# Designing a nanobody against YsnE

The target is the putative N-acetyltransferase YsnE.

Target sequence: MSITIALEPPRQEGVLRLLDMSDTYAQSLYPPESNHLVEVSTLEKPTVNFFVARNDSAIVGCCALVEVGDGTAEIKRMFVDPAARGLKVASKLMNALEAAAAEKKLRAVRLETGIYQPEAIALYRKYGYVEIEPFGGYLPDPLSLFMEKRLS

Starting nanobody, numbered sequentially rather than by an antibody scheme: QVQLQESGGGLVQAGGSLRLSCAASGNIYSNNFMGWYRQAPGKEREFVASINSNGRPFYADSVKGRFTISRDNAKNTVYLQMNSLKPEDTAVYYCAVEQPISPRSYRWTVYWGQGTQVTVSS

Every structure and outcome here comes from a computational prediction, and none from an experiment.

## CDR2 and CDR3 positions

Problem: The first variant, p.Arg56Leu, replaces a positive side chain in the binder's CDR2 with a hydrophobic one. How does it compare with the starting design?

Solution: It ranks lower. Binder Arg56 only grazes target Leu16 and Asp20, and the leucine variant cannot be placed reliably on the target. A positive charge near Asp20 may matter even without close contact.

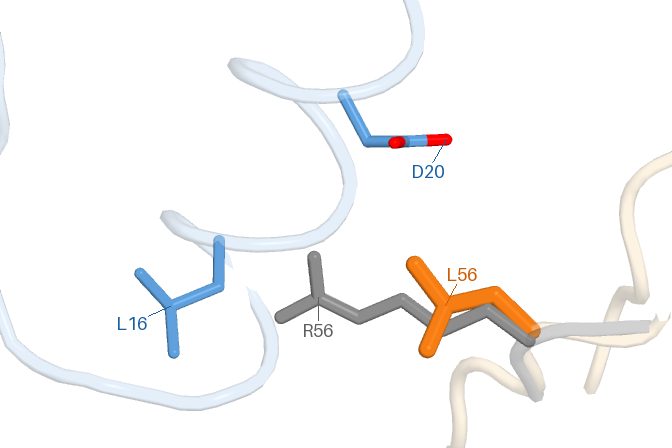
The p.Arg56Leu variant is overlaid on the earlier pose, with the old side chain gray, the new one orange, and target Leu16 and Asp20 blue. Throughout, dashed lines are the polar contacts of just the one model drawn; the text counts only contacts that most of the models share.

Problem: In CDR3, p.Tyr106Glu exchanges an aromatic ring for an acid. What happens?

Solution: Predicted affinity decreases. Binder Tyr106 rests against target Leu29, Tyr116 and Pro118, while the variant has no dependable pose. A charge plausibly suits this largely hydrophobic patch poorly.

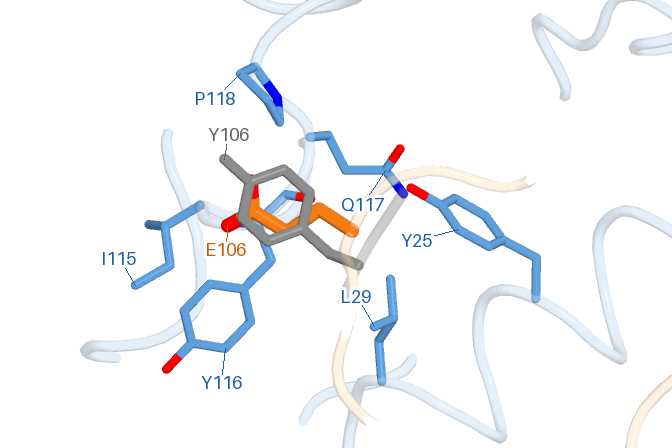
The p.Tyr106Glu site is shown with target Tyr25, Leu29, Ile115, Tyr116, Gln117 and Pro118.

Problem: What follows when p.Phe58Trp/p.Val110Leu enlarges hydrophobic side chains in both CDR2 and CDR3?

Solution: The calculation disfavors the pair. Binder Phe58 lies against target Leu16, Arg17 and Asp20, and binder Val110 against target Pro82 and Ala83. The variant's placement is uncertain. Crowding is possible, but neither mutation can be blamed individually.

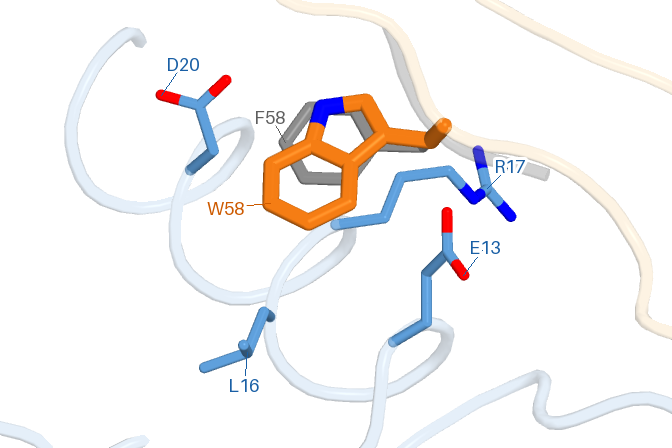
The p.Phe58Trp mutation appears beside target Glu13, Leu16, Arg17 and Asp20.

Problem: With p.Asn52Arg, a short amide in CDR2 becomes a long, positive side chain. How does the design respond?

Solution: Predicted binding is reduced. Binder Asn52 hydrogen-bonds to target Asp20, and no trustworthy arrangement emerges with arginine. Although arginine can pair with aspartate, it may be too long to do so from here.

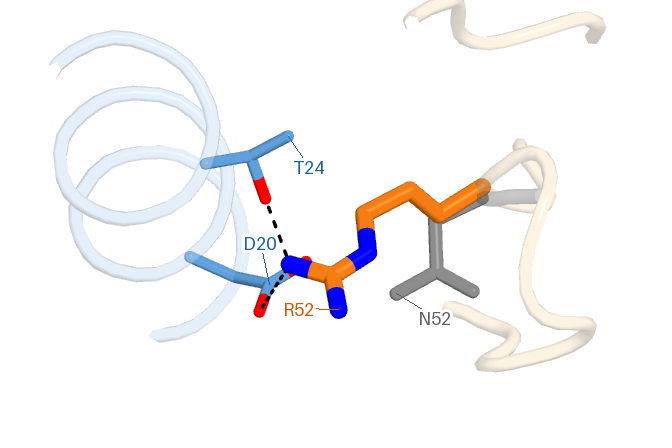
Target Asp20 and Thr24 are drawn with p.Asn52Arg.

Problem: What is the effect of p.Tyr106Ala, which trims a CDR3 side chain to a methyl group?

Solution: The rank is about the same, and the mutation is not kept. The ring that meets target Leu29, Tyr116 and Pro118 is gone, and the pose is uncertain, so contacts do not explain the tie. It suggests that glutamate's penalty comes from its own chemistry more than from losing the ring.

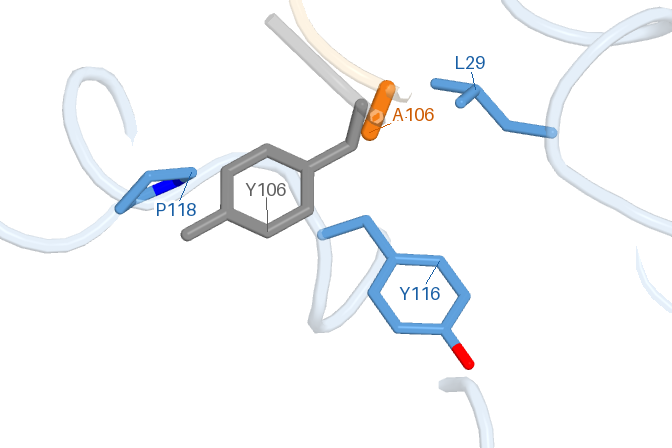
The p.Tyr106Ala site is shown with target Leu29, Tyr116 and Pro118.

Problem: In CDR2, p.Ser50Met swaps a small polar residue for a longer, nonpolar one. Where does it rank?

Solution: It ranks below the starting design. Binder Ser50 makes only marginal contact with target Arg17, and methionine's contacts cannot be assigned with confidence. Added bulk or the missing hydroxyl could be responsible.

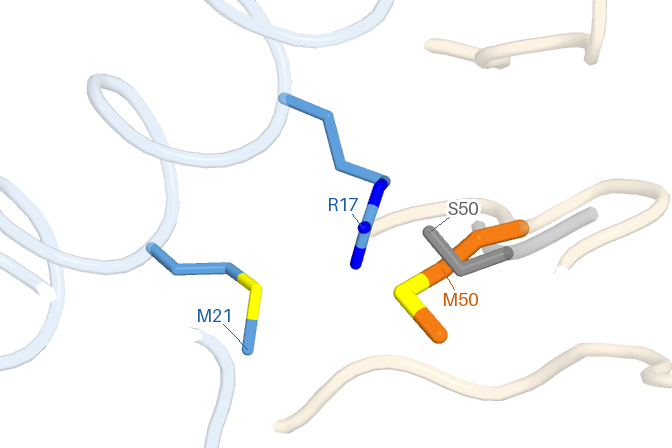
Target Arg17 and Met21 appear alongside p.Ser50Met.

Problem: How does p.Arg56Ile, which puts a beta-branched hydrophobic residue in CDR2, fare?

Solution: Predicted affinity decreases. The arginine's light contact with target Leu16 and Asp20 gives way to an unresolved binding mode. As with leucine, any hydrophobic gain apparently fails to make up for the lost arginine.

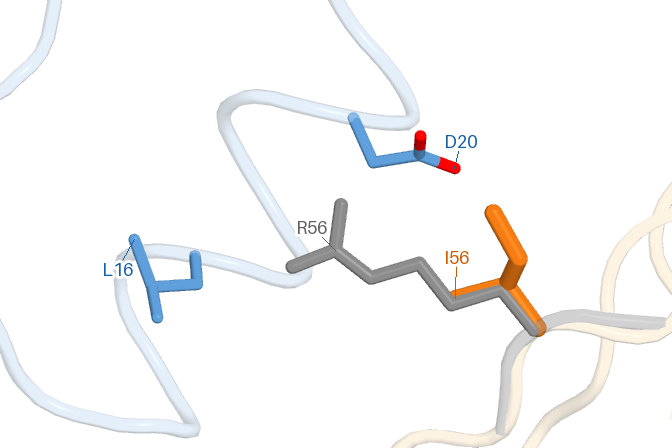
The p.Arg56Ile variant is overlaid on the earlier pose beside target Leu16 and Asp20.

Problem: At the same position, p.Arg56Gln keeps polarity and removes charge. What is the result?

Solution: It is disfavored by the calculation. Glutamine could in principle hydrogen-bond to target Asp20, which the arginine brushes, but no reliable pose appears. Polarity alone seems insufficient.

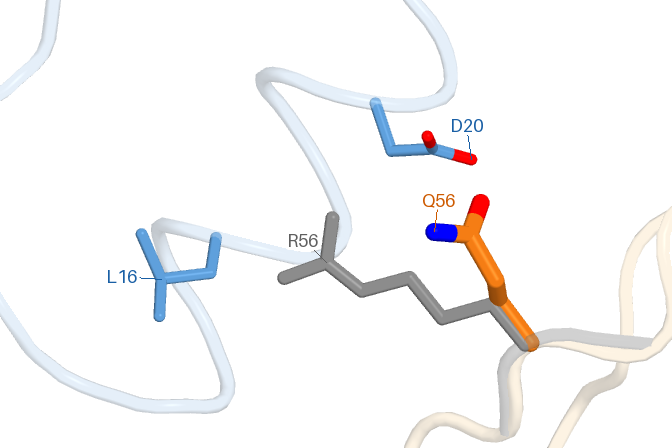
Target Leu16 and Asp20 are drawn with p.Arg56Gln, superimposed on the earlier pose.

Problem: What happens when p.Ser50Ala removes just a hydroxyl from CDR2?

Solution: Predicted binding is reduced. The serine's faint contact with target Arg17 does not explain this, and the variant's position is unclear. Since both smaller and larger replacements rank lower, the hydroxyl itself may matter, perhaps by supporting the binder's local shape.

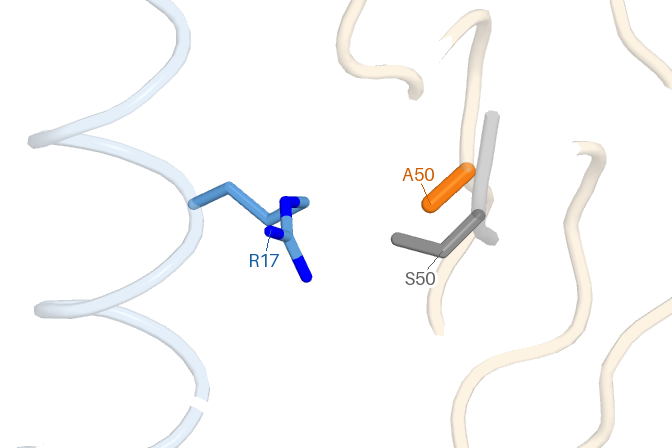
The p.Ser50Ala site is shown with target Arg17.

Problem: In CDR2, p.Arg56Gly/p.Tyr59Trp removes one side chain and enlarges another. How does the combination compare?

Solution: It ranks lower, leaving the starting sequence as the best design so far. Beforehand, binder Arg56 skims target Leu16 and Asp20, and the backbone of binder Tyr59 hydrogen-bonds to target Glu13. Afterward, no pose is convincing. The result fits the other Arg56 replacements, though tryptophan may contribute.

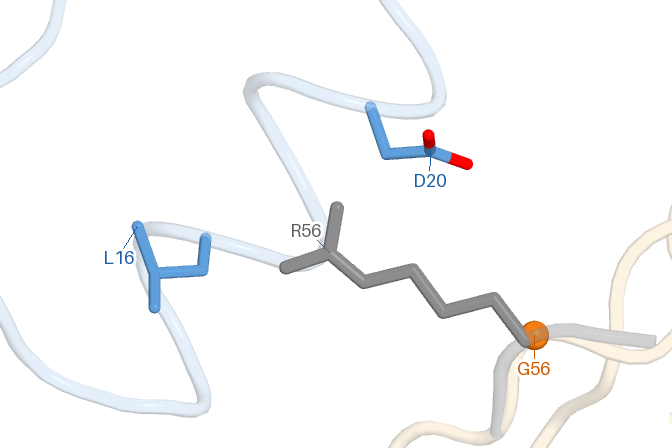
The p.Arg56Gly mutation is overlaid on the earlier pose near target Leu16 and Asp20.

## CDR1 and the neighboring loops

Problem: In CDR1, p.Phe33Tyr adds a hydroxyl to an aromatic ring. What does that do?

Solution: Predicted affinity increases greatly, and this becomes the best design so far. Binder Phe33 sits against Asp20, Met21 and Thr24 on a target helix. Tyrosine still packs against Asp20 and Met21, and adds hydrogen bonds to their backbone and to the side chains of Asp20 and Thr24. The hydroxyl probably anchors a ring that already fits this partly polar surface.

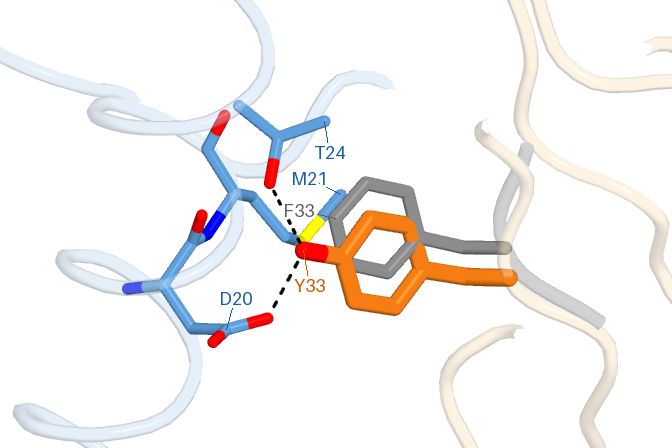
Target Asp20, Met21 and Thr24 are drawn around p.Phe33Tyr.

Problem: With binder Tyr33 carried forward, how does p.Arg107Tyr in CDR3 fare?

Solution: Predicted binding is essentially unchanged, so arginine stays. Binder Arg107 contacts target Glu119 and forms a salt bridge with it, whereas tyrosine lies against target Pro118 and Glu119. Either packing compensates or the bridge contributes little.

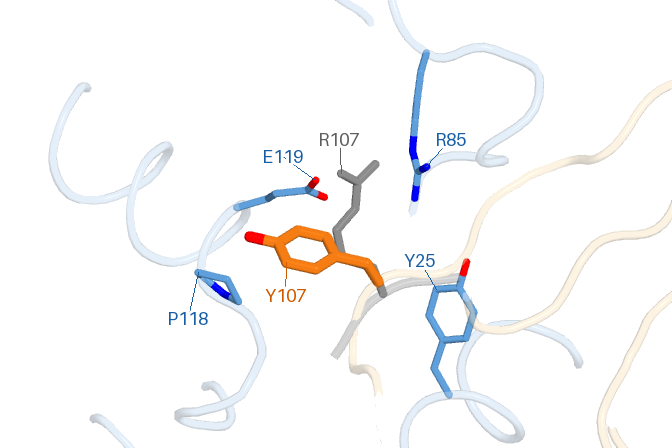
The p.Arg107Tyr site is shown with target Tyr25, Arg85, Pro118 and Glu119.

Problem: The variant p.Ser50Asn/p.Asn52Thr reshapes two CDR2 residues while keeping both polar. What is the outcome?

Solution: It ranks far below the best design so far. Binder Ser50 grazes target Arg17 and binder Asn52 hydrogen-bonds to target Asp20, but the variant has no reliable placement. Exact side-chain geometry may matter here, although the two effects cannot be separated.

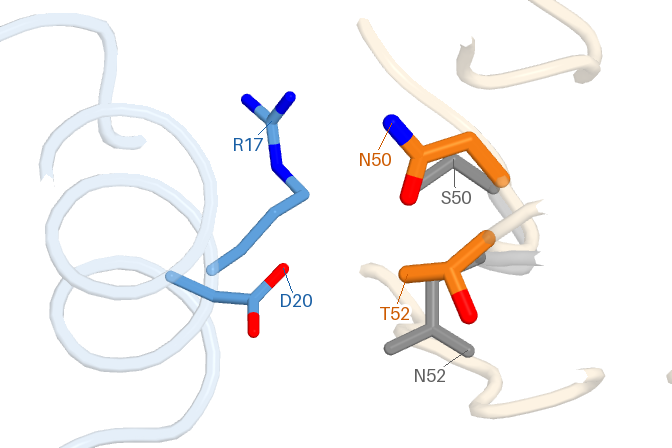
Target Arg17 and Asp20 appear with p.Ser50Asn/p.Asn52Thr.

Problem: In CDR3, p.Glu98Ile replaces an acid with a hydrophobic residue. How does the calculation respond?

Solution: It favors the variant, which becomes the best design so far. Binder Glu98 touches target Met21 but holds its negative charge near target Asp81. Isoleucine keeps the Met21 contact and also reaches target Pro82. Relief of repulsion and added packing probably both help.

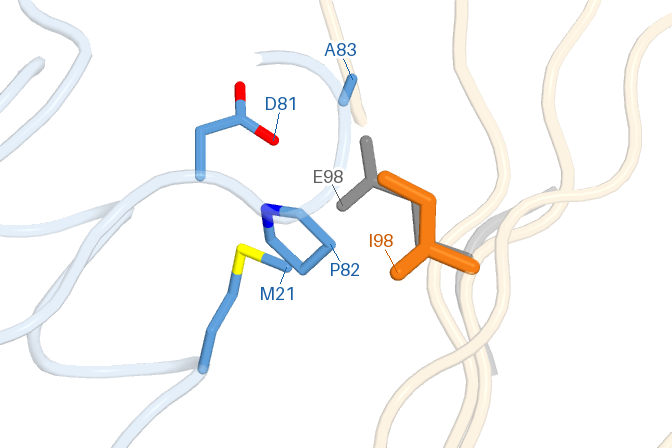
The p.Glu98Ile site is shown with target Met21, Asp81, Pro82 and Ala83.

## Along CDR3 and across to CDR2

Problem: The binder now carries Tyr33 and Ile98. What follows when p.Arg107Gly removes a CDR3 side chain?

Solution: The rank holds roughly level, and the variant is set aside. The salt bridge to target Glu119 disappears, while the glycine backbone hydrogen-bonds to target Tyr25. Binder Trp108 also loses its contact with target Thr24. These gains and losses may cancel.

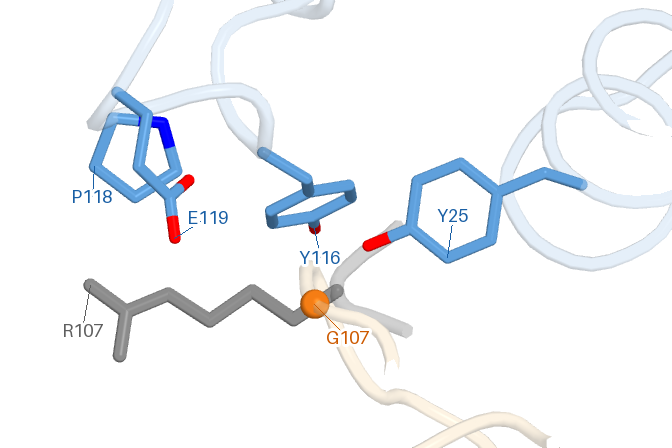
Target Tyr25, Tyr116, Pro118 and Glu119 are drawn with p.Arg107Gly.

Problem: How does p.Phe58Trp in CDR2 fare as a single mutation of the best design so far?

Solution: Predicted affinity is about the same, and phenylalanine stays. Both rings contact target Arg17 and Asp20, but tryptophan trades target Leu16 for Glu13. This does not establish that p.Val110Leu causes the earlier pair's decline, because the surrounding design now differs.

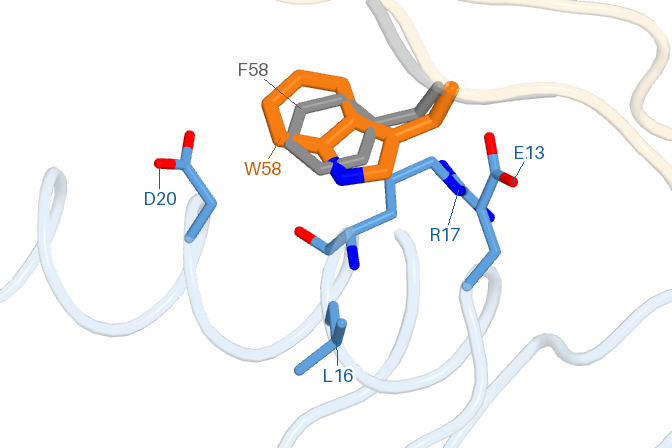
The p.Phe58Trp site is shown with target Glu13, Leu16, Arg17 and Asp20.

Problem: What comes of shortening a CDR3 side chain by one carbon with p.Ile101Val?

Solution: Predicted binding is effectively unchanged, and the mutation is not adopted. Neither residue touches the target consistently, which probably explains the tolerance. Elsewhere, binder Glu46 comes near the like-charged target Asp56, with no evident net cost.

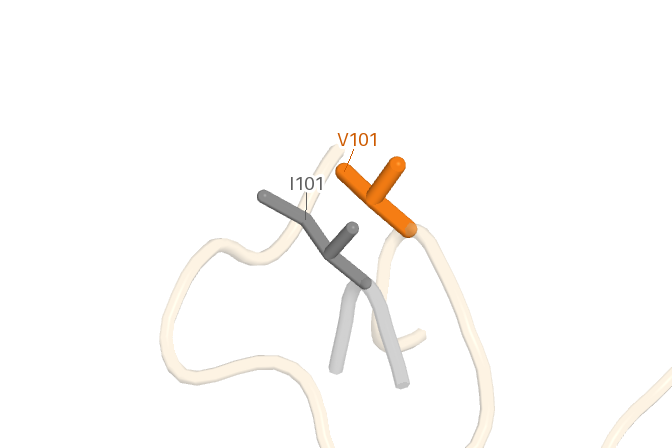
The p.Ile101Val site is shown with no target residue close enough to draw.

Problem: The variant p.Ser105Pro/p.Arg107Gly places a rigid residue and a flexible one close together in CDR3. Where does it rank?

Solution: It ranks higher, and both mutations are kept. Binder position 105 has no lasting target contact before or after. Binder Gly107 again gives up the salt bridge to target Glu119 for a backbone hydrogen bond to target Tyr25, and binder Trp108 again leaves target Thr24.

Elsewhere, binder Pro100 now packs against target Tyr25. In the binder's framework, Lys43 gains a salt bridge to target Asp56, and the Arg45 backbone hydrogen-bonds to target Asn55. Since p.Arg107Gly alone is neutral in this same design, proline appears to make the difference, perhaps by shaping the loop. Whether it would help without the glycine is untested.

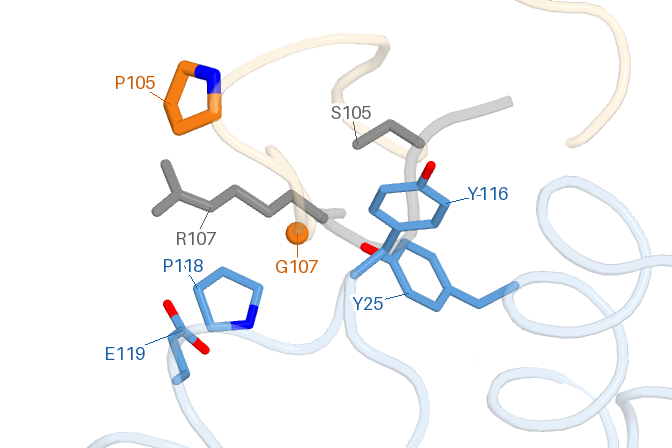
Target Tyr25, Tyr116, Pro118 and Glu119 appear with p.Ser105Pro/p.Arg107Gly.

## The whole interface

The best design overall is p.Phe33Tyr/p.Glu98Ile/p.Ser105Pro/p.Arg107Gly. It ranks far above the start, and its interface is predicted with confidence.

Final sequence: QVQLQESGGGLVQAGGSLRLSCAASGNIYSNNYMGWYRQAPGKEREFVASINSNGRPFYADSVKGRFTISRDNAKNTVYLQMNSLKPEDTAVYYCAVIQPISPRPYGWTVYWGQGTQVTVSS

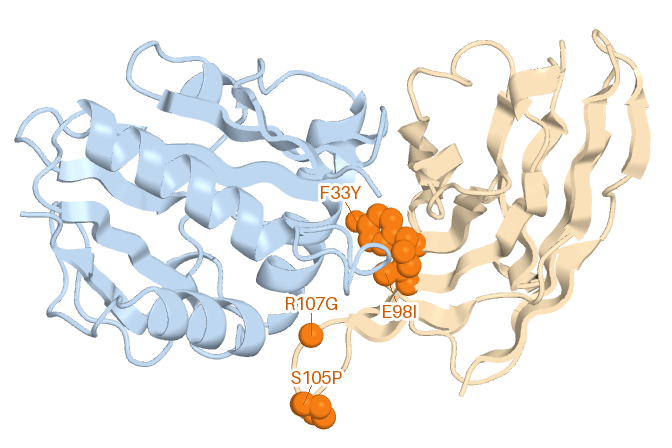
The final complex shows the target in pale blue and the binder in pale orange, with side chains that differ from the start as orange spheres.

Along the target's helical stretch from Glu13 to Thr24, the predictions favor aromatic packing combined with well-placed polar groups. The clearest preference is for binder Tyr33, with both its ring and its hydroxyl. Target Asp20 also takes a hydrogen bond from binder Asn52 and, in the final model, a salt bridge from binder Arg56. Binder position 58 accepts phenylalanine or tryptophan.

Near target Met21 and the Asp81 to Ala83 loop, the predictions favor hydrophobic isoleucine over an acid at binder position 98. Binder Tyr37, Trp108, Val110 and Trp112 also contact this loop, though none is tested alone. In CDR3, Pro105 with Gly107 is favored, and the salt bridge to target Glu119 appears dispensable.

The predictions disfavor glutamate at binder position 106 and every tested variant that replaces binder Ser50, Asn52 or Arg56, although most of that evidence comes from the starting design. They favor keeping a small hydroxyl at 50, a short amide at 52 and a positive side chain at 56, even where the modelled contact looks slight.